# Shaping a nanobody against a PerC family regulator

The target is a PerC family transcriptional regulator from Kluyvera.

Target sequence: MSAEINALIVLAQLNETKGFYRRALRLWREISTHFDADKAQCRLASEKIDNCSLHLRIKSPHDAPAGNDKKQHVERDKLKIQQLLKQGYSIKEVQHMTGRSSAFIYKYNPRSKPIH

Starting nanobody: QVQLQESGGGLVQAGGSLRLSCAVSGSGFIILVTGWYRQAPGKQREFVASIDLNGTPTYRDSVKGRFTISRDNAKNTVYLQMNSLKPEDTAVYYCNAILVNRRGDYTIYSYWGQGTQVTVSS

Computed backbone of the complex, before any changes:
């Protein structure tokens, strides 16, 4: 078991306790895609991403405008989406893990269907 | 700046007890996880026990029931109480601390002590 993953989990929980849901969300997303994370840790992270996202929508809908922030990271997120879909995650799970809309996921992954 | 100092190692007869201490010096950080690892000659370093910020301990199966990890937050010190020691517990024991700056939220840092020898004779 990776001490780094455990430390990230504890740090994410600490930020949730302090009400810093944007910071916690970023940490949970890092955990969900971390090389050393096991399936249980990925499932926990997915649940926490949901919880943090709900808090962000209720608390401050204007603090996370989808259009501008997502344009800054389009290439990174495209590659991540392709990786997750190749690993067998559903569109809903990928939307959860990346914070991108289903429209964005479909737009940048029309060719995610297995070619090989 | 951040330093870890182990103490409490030594020579003990099988069935005996030792208490290791790991003091973390410095300021401006939050300790997320502190743990103990050990390495015998010719072997890979292996996890022994850890305790997180919430006080939740984790143990290697072979030491459960014999070793107890605890923390004194006021002193930034973690203890490993080792009871019912066996010759196979002989190793250099290393303290590891994973921490974050109080004003930083994402970057974690890992620090190691120099190690303390534990020798259990039959």
């Amino acid at each position: 078991m990776s001490a780094e993953i455990n430390a990230l989990i504890v740090l994410a929980q600490l930020n949730e306790t302090k009400g810093f849901y944007r910071r916690a969300l970023r940490l949970w997303r890092e955990i969900s895609t971390h090389f050393d994370a096991d399936k249980a840790q990925c499932r926990l992270a997915s649940e926490k991403i949901d919880n943090c996202s709900l808090h962000l929508r209720i608390k401050s809908p204007h603090d996370a405008p989808a259009g501008n922030d997502k344009k800054q990271h389009v290439e990174r997120d495209k590659l991540k989406i392709q990786q997750l879909l190749k690993q067998g995650y559903s569109i809903k799970e990928v939307q959860h893990m990346t914070g991108r809309s289903s429209a964005f996921i479909y737009k940048y992954n029309p060719r995610s269907k297995p070619i090989h | 700046q951040v330093q870890l100092q182990e103490s409490g190692g030594g020579l003990v007869q099988a069935g005996g007890s030792l208490r290791l201490s790991c003091a973390v010096s410095g300021s401006g950080f939050i300790i997320l996880v502190t743990g103990w690892y050990r390495q015998a000659p010719g072997k890979q370093r292996e996890f022994v026990a850890s305790i997180d910020l919430n006080g939740t301990p984790t143990y290697r199966d072979s030491v459960k029931g014999r070793f107890t990890i605890s923390r004194d937050n006021a002193k930034n010190t973690v203890y490993l109480q080792m009871n019912s020691l066996k010759p196979e517990d002989t190793a250099v024991y290393y303290c590891n601390a994973i921490l974050v700056n109080r004003r930083g939220d994402y970057t974690i840092y890992s620090y190691w002590g120099q190690g303390t020898q534990v020798t259990v004779s039959s």

Every structure here, and every gain, loss or neutral result, is a computational estimate rather than a measurement.

## The three CDR loops

Round 1 makes two changes in the nanobody's CDR3, I98L and V100R (numbering is sequential along each chain). Predicted affinity decreases sharply against the reference, the best design so far, which for now remains the starting nanobody. There, I98 rests on target A3 and A7, and V100 on target L11. The variant has no reliable placement on the target. A long, charged arginine probably suits this nonpolar surface poorly, though either change could be responsible.

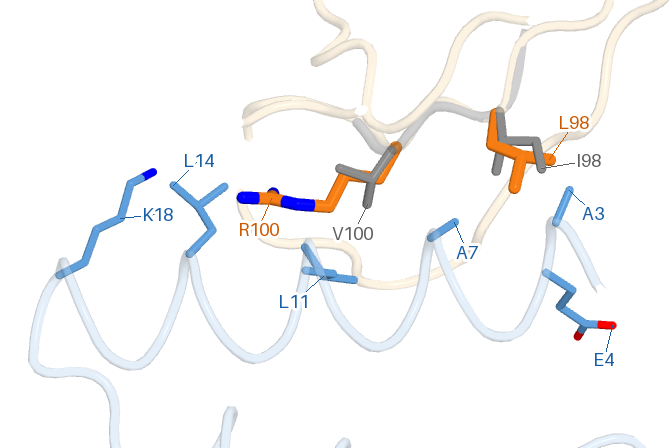
I98L and V100R on the reference pose near target A3, A7 and L11, with old side chains gray, new ones orange and target residues blue. The close-ups each come from a single predicted structure, whose polar contacts are dashed; the text follows the consensus of the predictions, so the two can differ.

Round 2 pairs D52T in CDR2 with Y106E in CDR3. The modelled interface holds roughly steady, and neither change is kept. Threonine lies against target V10, as aspartate does. Where Y106 leans on target R23 and R26, glutamate touches R23 and L27 and forms a salt bridge with R26. Binder N54 also gains a hydrogen bond to target Q13. These polar bonds may only repay the cost of shedding water.

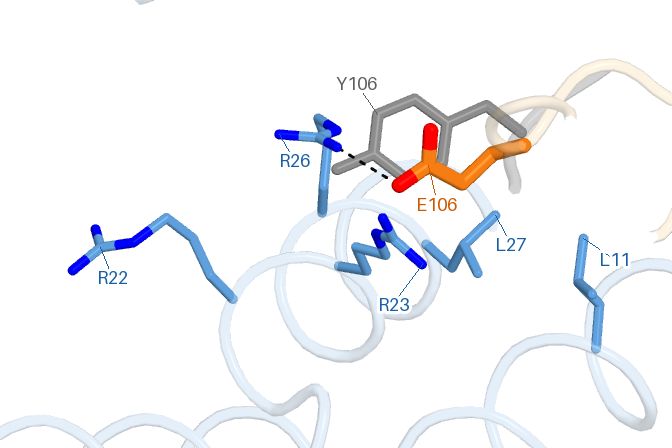
Y106E beside target R23, R26 and L27.

Round 3 tries L32F in CDR1, and the modelled interface deteriorates severely. Leucine sits against target A7 and L11, one helical turn apart, whereas the phenylalanine variant finds no dependable pose. Both side chains are hydrophobic, so the rigid ring's size and shape are the likelier problem.

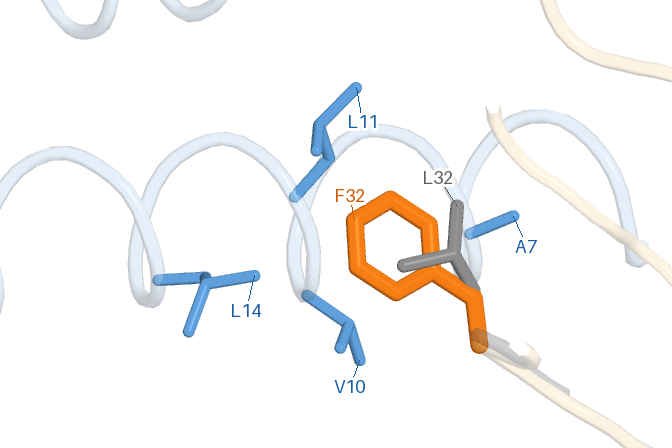
L32F on the reference pose, with target A7, V10, L11 and L14.

## Around target L8, L11 and L14

With G104L in CDR3, round 4 increases predicted affinity and becomes the reference. Glycine makes no lasting contact, but leucine reaches target L11 and L14, and binder R103 gains a backbone hydrogen bond to target R23. Covering two nonpolar side chains plausibly drives the gain, perhaps helped by a shift in the loop.

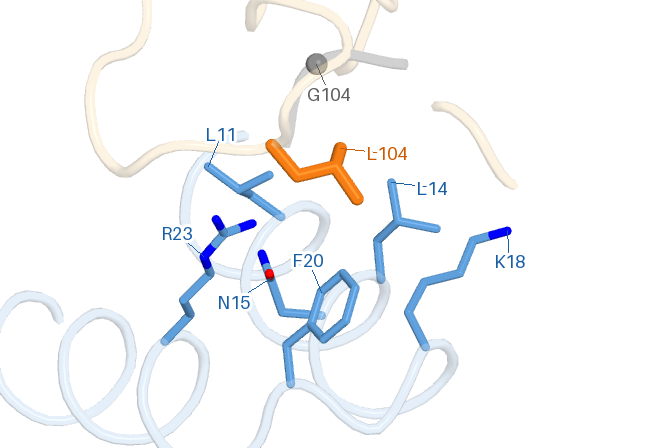
G104L near target L11, L14 and R23.

Round 5 introduces V100Y in CDR3, bringing a large decrease in predicted affinity. Valine touches target L11, while tyrosine leaves the binding pose uncertain. There may be too little room here for an aromatic ring.

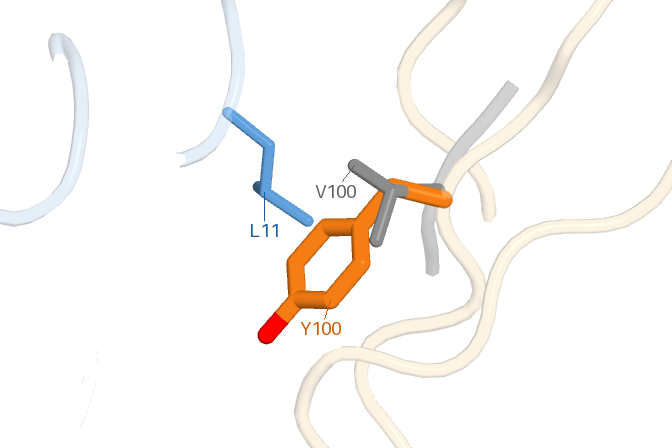
V100Y next to target L11.

In round 6 the change is L32M, and the modelled interface deteriorates badly. Leucine's fit against target A7 and L11 gives way to an unresolved pose. Methionine is similar in size but unbranched and more flexible. Together with L32F, this suggests that the CDR1 site depends on leucine's particular shape.

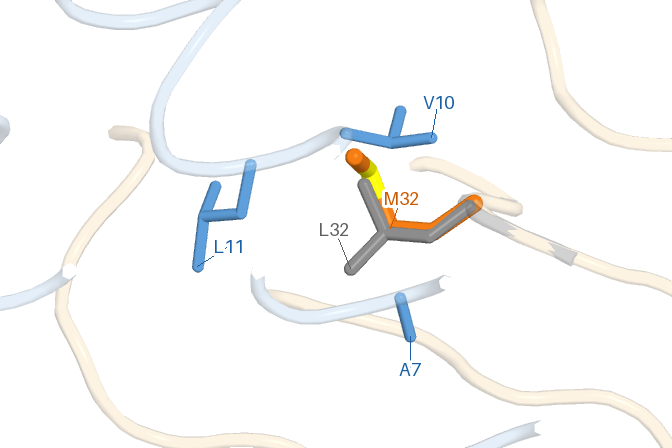
L32M on the reference pose, facing target A7, V10 and L11.

Round 7 tests I108L in CDR3. Predicted affinity decreases steeply, so isoleucine stays. Both isomers lie against target L8, and the contacts do not explain the loss.

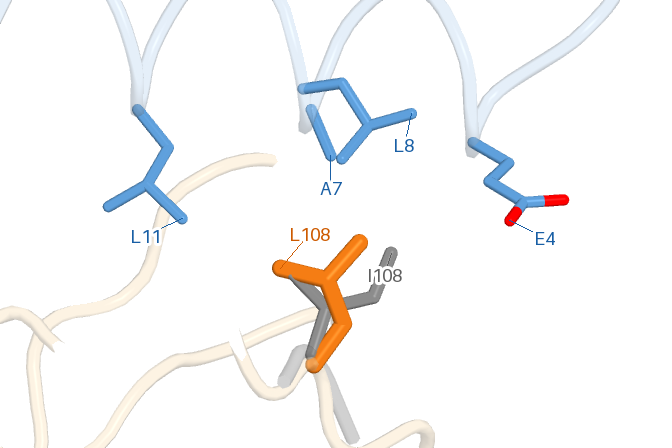
I108L near target A7, L8 and L11, with the old binder laid onto the new pose.

Round 8 combines L32Q in CDR1 with I98H in CDR3, and the modelled interface deteriorates greatly. The original pair covers target A3, A7 and L11, but the variant cannot be placed with confidence. Those target side chains offer no hydrogen-bonding partners, so burying polar groups against them is probably costly. The two effects cannot be separated.

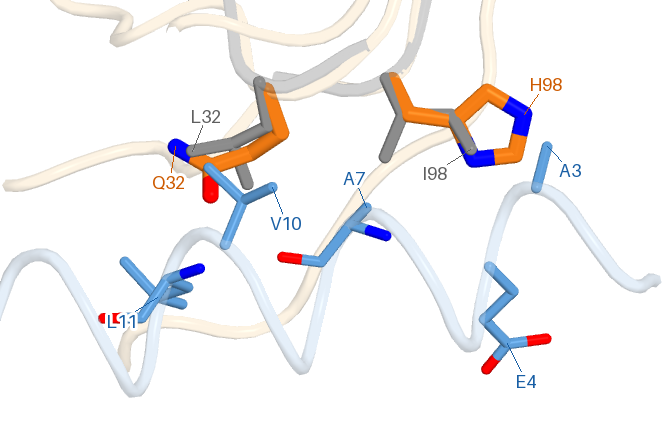
L32Q and I98H on the reference pose, near target A3, A7 and L11.

## The CDR3 tip, with CDR1 and CDR2

Round 9 brings N54H in CDR2 and L104D in CDR3. Predicted affinity decreases. Histidine, like asparagine, only grazes target Q13, while aspartate gives up leucine's hold on target L11 and L14. Binder R103 loses its backbone hydrogen bond to target R23, and binder Y106 leaves target L27. In exchange, binder D105 forms a salt bridge with target R23, and binder I108 reaches target E4. The lost hydrophobic cover is a plausible cause, although N54H may contribute.

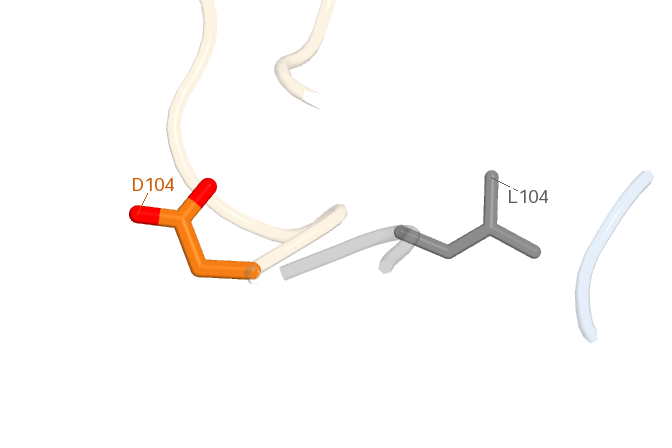
L104D with the old binder laid onto the new pose and no target residue close enough to draw.

L32Y and L104E arrive together in round 10, and predicted affinity decreases dramatically. The two leucines share target L11, with binder L32 also on A7 and binder L104 on L14. Without them, no trustworthy pose emerges. A ring at 32 and an acid at 104 both echo earlier losses, and either could matter here.

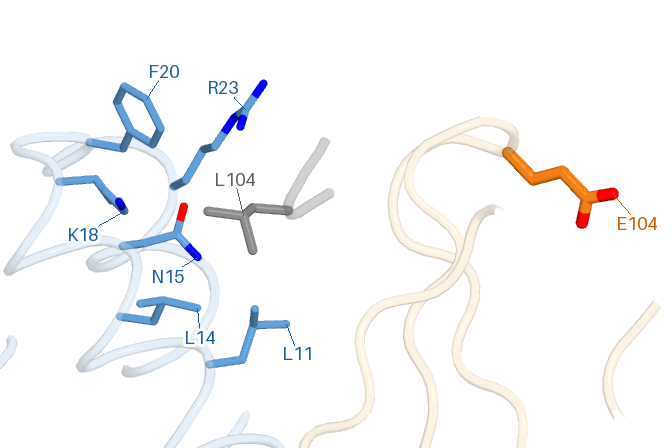
L104E on the reference pose, near target L11, L14, K18 and R23.

Round 11 makes V33R in CDR1, and the modelled interface deteriorates sharply. Valine nestles against target N6 and A7, whereas the arginine variant has no settled position. A site so close to the helix probably cannot house a long, charged side chain.

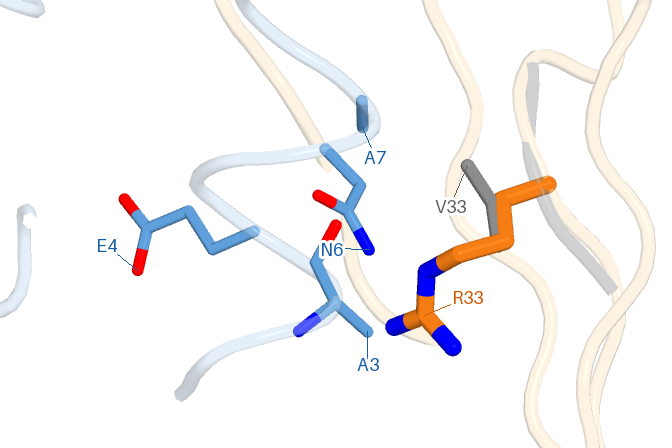
V33R on the reference pose, beside target A3, E4, N6 and A7.

For round 12, L53N in CDR2 produces a large decrease in predicted affinity. Leucine meets target V10, and with asparagine the pose becomes doubtful. The two side chains branch alike, which points to the loss of nonpolar surface against valine as the likely cause.

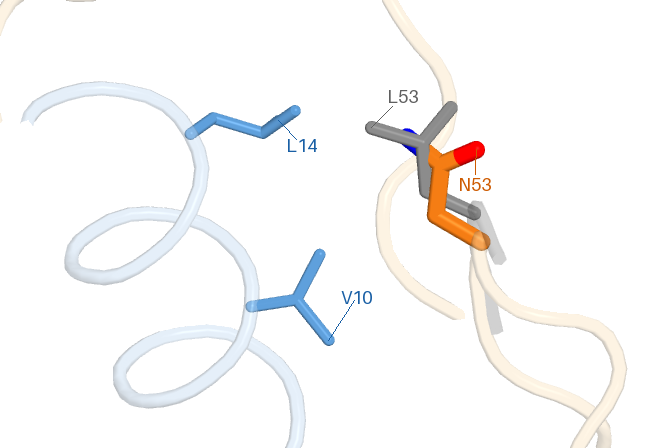
L53N with target V10 and L14.

## The flanks of CDR3 and the edge of CDR2

Round 13 changes both flanks of CDR3 with I98V and Y106K. The modelled interface deteriorates severely. In the reference, I98 covers target A3 and A7, and Y106 lies along target R23, R26 and L27. The variant's placement is unreliable. Valine may leave a small gap, and lysine may be repelled by the two arginines, but neither effect is isolated.

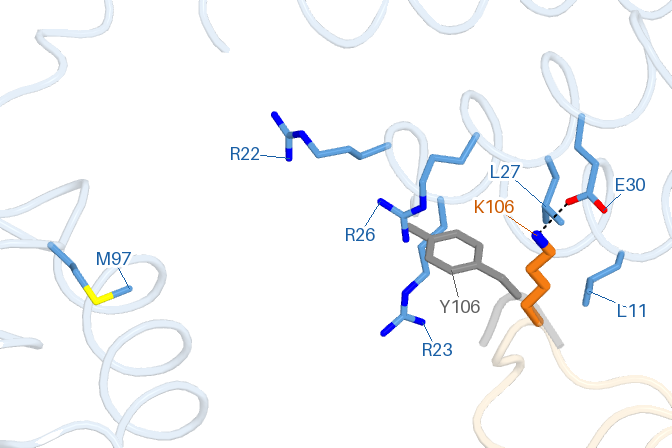
Y106K among target R22, R23, R26 and L27.

In round 14, I98V accompanies I108D, and predicted affinity decreases greatly. The two isoleucines cover target A3, A7 and L8, and their replacements yield no convincing pose. A charge against L8 is probably unfavorable, though the shorter side chain at 98 may share the blame.

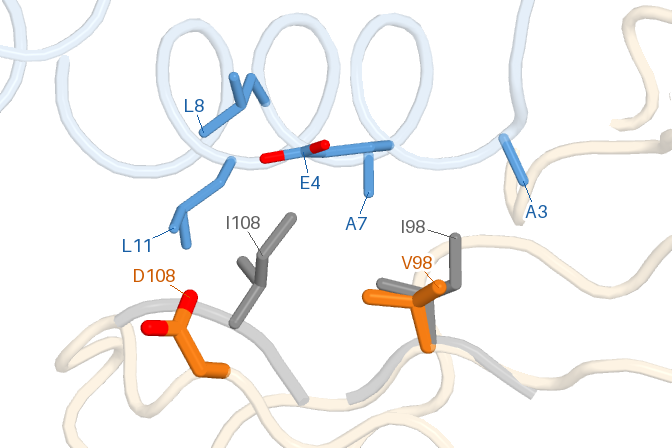
I98V and I108D near target A3, E4, A7 and L8.

Round 15 tries N54M in CDR2, and a major deterioration of the modelled interface follows. Asparagine merely brushes target Q13, yet methionine leaves the whole pose uncertain. So light a contact does not account for the result.

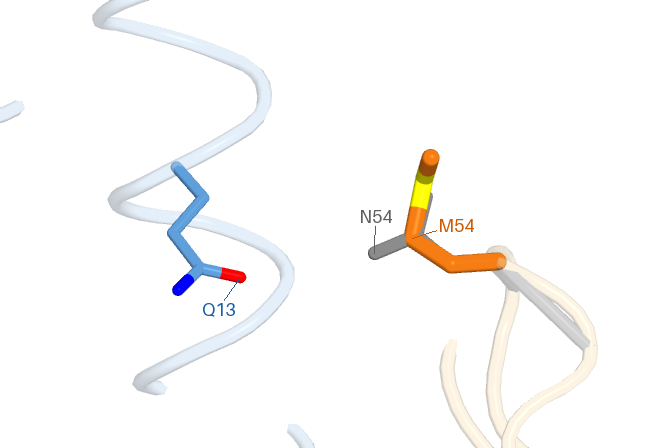
N54M on the reference pose, next to target Q13.

## Along the CDR3 loop

Round 16 makes R102E and T107R in CDR3. The modelled interface improves, and both changes join G104L in the reference. Neither position holds a stable contact with the target before or after, although binder L104 now reaches target K18. The rearranged charges might influence the loop's shape, but direct contacts offer little explanation, and neither change can be credited alone.

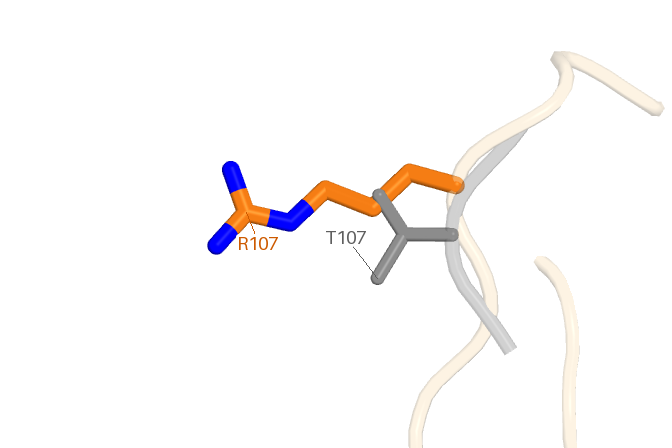
T107R, with no target residue close enough to draw.

Round 17 couples D105L with I108L. Predicted affinity is essentially unchanged, so the reference stands. Aspartate at 105 only skims target L11, N15 and R23, whereas leucine settles against L14, K18 and F20 and makes a backbone hydrogen bond to N15. Binder L108 keeps target L8 and adds A7, while binder L104 trades target K18 for a backbone hydrogen bond to R23. Since I108L alone is costly in round 7, it may be cancelling a benefit from D105L.

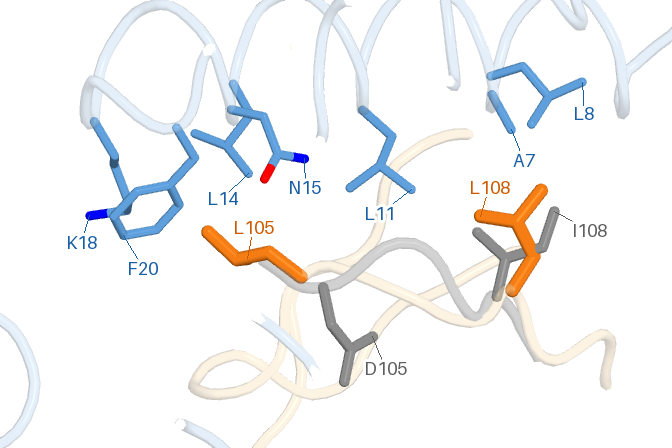
D105L and I108L near target L8, L14, K18 and F20, with the old binder laid onto the new pose.

Round 18 tests I98V with Y106H, and the modelled interface deteriorates steeply. Valine retains the contacts with target A3 and A7. Histidine still touches target L27 but loses tyrosine's hydrogen bond and packing with target R26, and binder L104 slips off target K18. Losing R26 may matter, although every variant containing I98V has fared poorly.

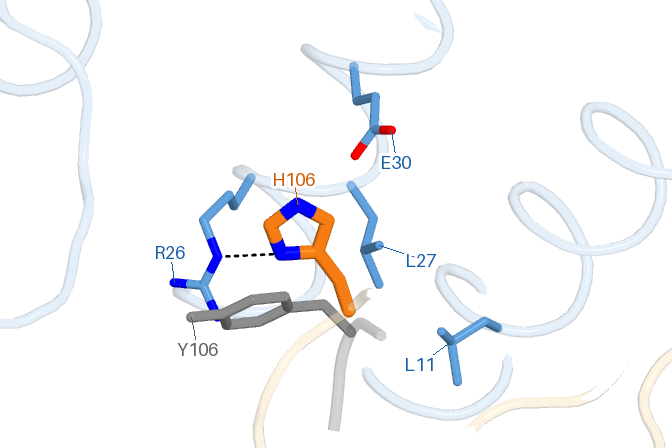
Y106H near target R26, L27 and E30.

Round 19 combines V100A with D105L. Predicted affinity increases, and both changes enter the reference. Alanine keeps valine's contact with target L11. In place of aspartate's glancing contacts, L105 spreads over target L11, L14, K18 and F20, with a backbone hydrogen bond to N15. Binder L104 again exchanges target K18 for a backbone hydrogen bond to R23, while binder I108 gains target A7 and binder Y106 loses target L27.

Leucine plausibly suits this patch because even lysine offers a nonpolar stem, and the smaller alanine may let the loop settle closer. Neither change is tested alone, so the gain belongs to the pair.

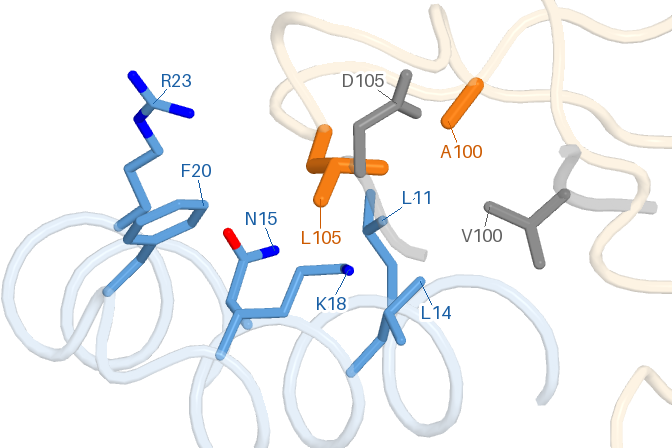
V100A and D105L with target L11, L14, N15, K18 and F20.

## The whole interface

The best design overall comes from round 19 and carries V100A, R102E, G104L, D105L and T107R. Its interface is modelled with confidence, and its predicted affinity is far above that of the starting nanobody.

Final nanobody: QVQLQESGGGLVQAGGSLRLSCAVSGSGFIILVTGWYRQAPGKQREFVASIDLNGTPTYRDSVKGRFTISRDNAKNTVYLQMNSLKPEDTAVYYCNAILANERLLYRIYSYWGQGTQVTVSS

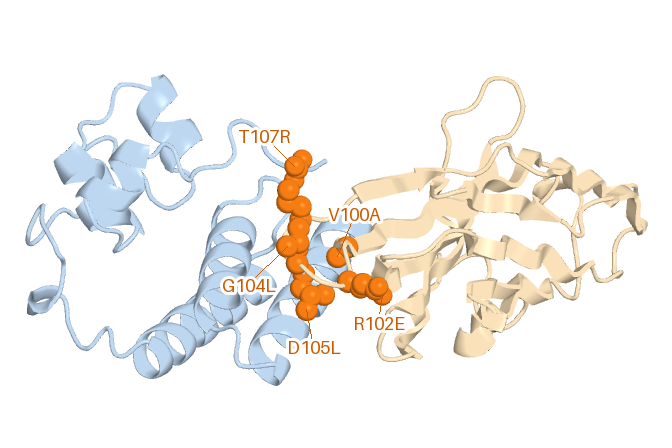
The final complex, with the target pale blue, the binder pale orange and side chains that differ from the start as orange spheres.

The predictions favor closely fitted aliphatic side chains along the target's helical stripe of A3, A7, L8, V10 and L11. Binder L32, V33, L53, I98 and I108 carry this core, and shape counts, since even L32M or I108L alone is costly. Binder position 100 does best with something small, alanine or valine.

At the CDR3 tip, the models prefer leucines at 104 and 105. With both present, L105 covers the patch around target L14 and F20, while backbone hydrogen bonds tie the loop to target N15 and R23. Position 106 appears to need a partner for target R26, either tyrosine or possibly glutamate. Binder N54 and the E102 and R107 pair are also favored, for reasons the contacts leave unclear.

The computed results argue against rings at binder positions 32 and 100 and against polar or charged replacements in the aliphatic core. More tentatively, because the evidence comes from paired changes, they also discourage acids at 104, lysine or histidine at 106, and shortening I98.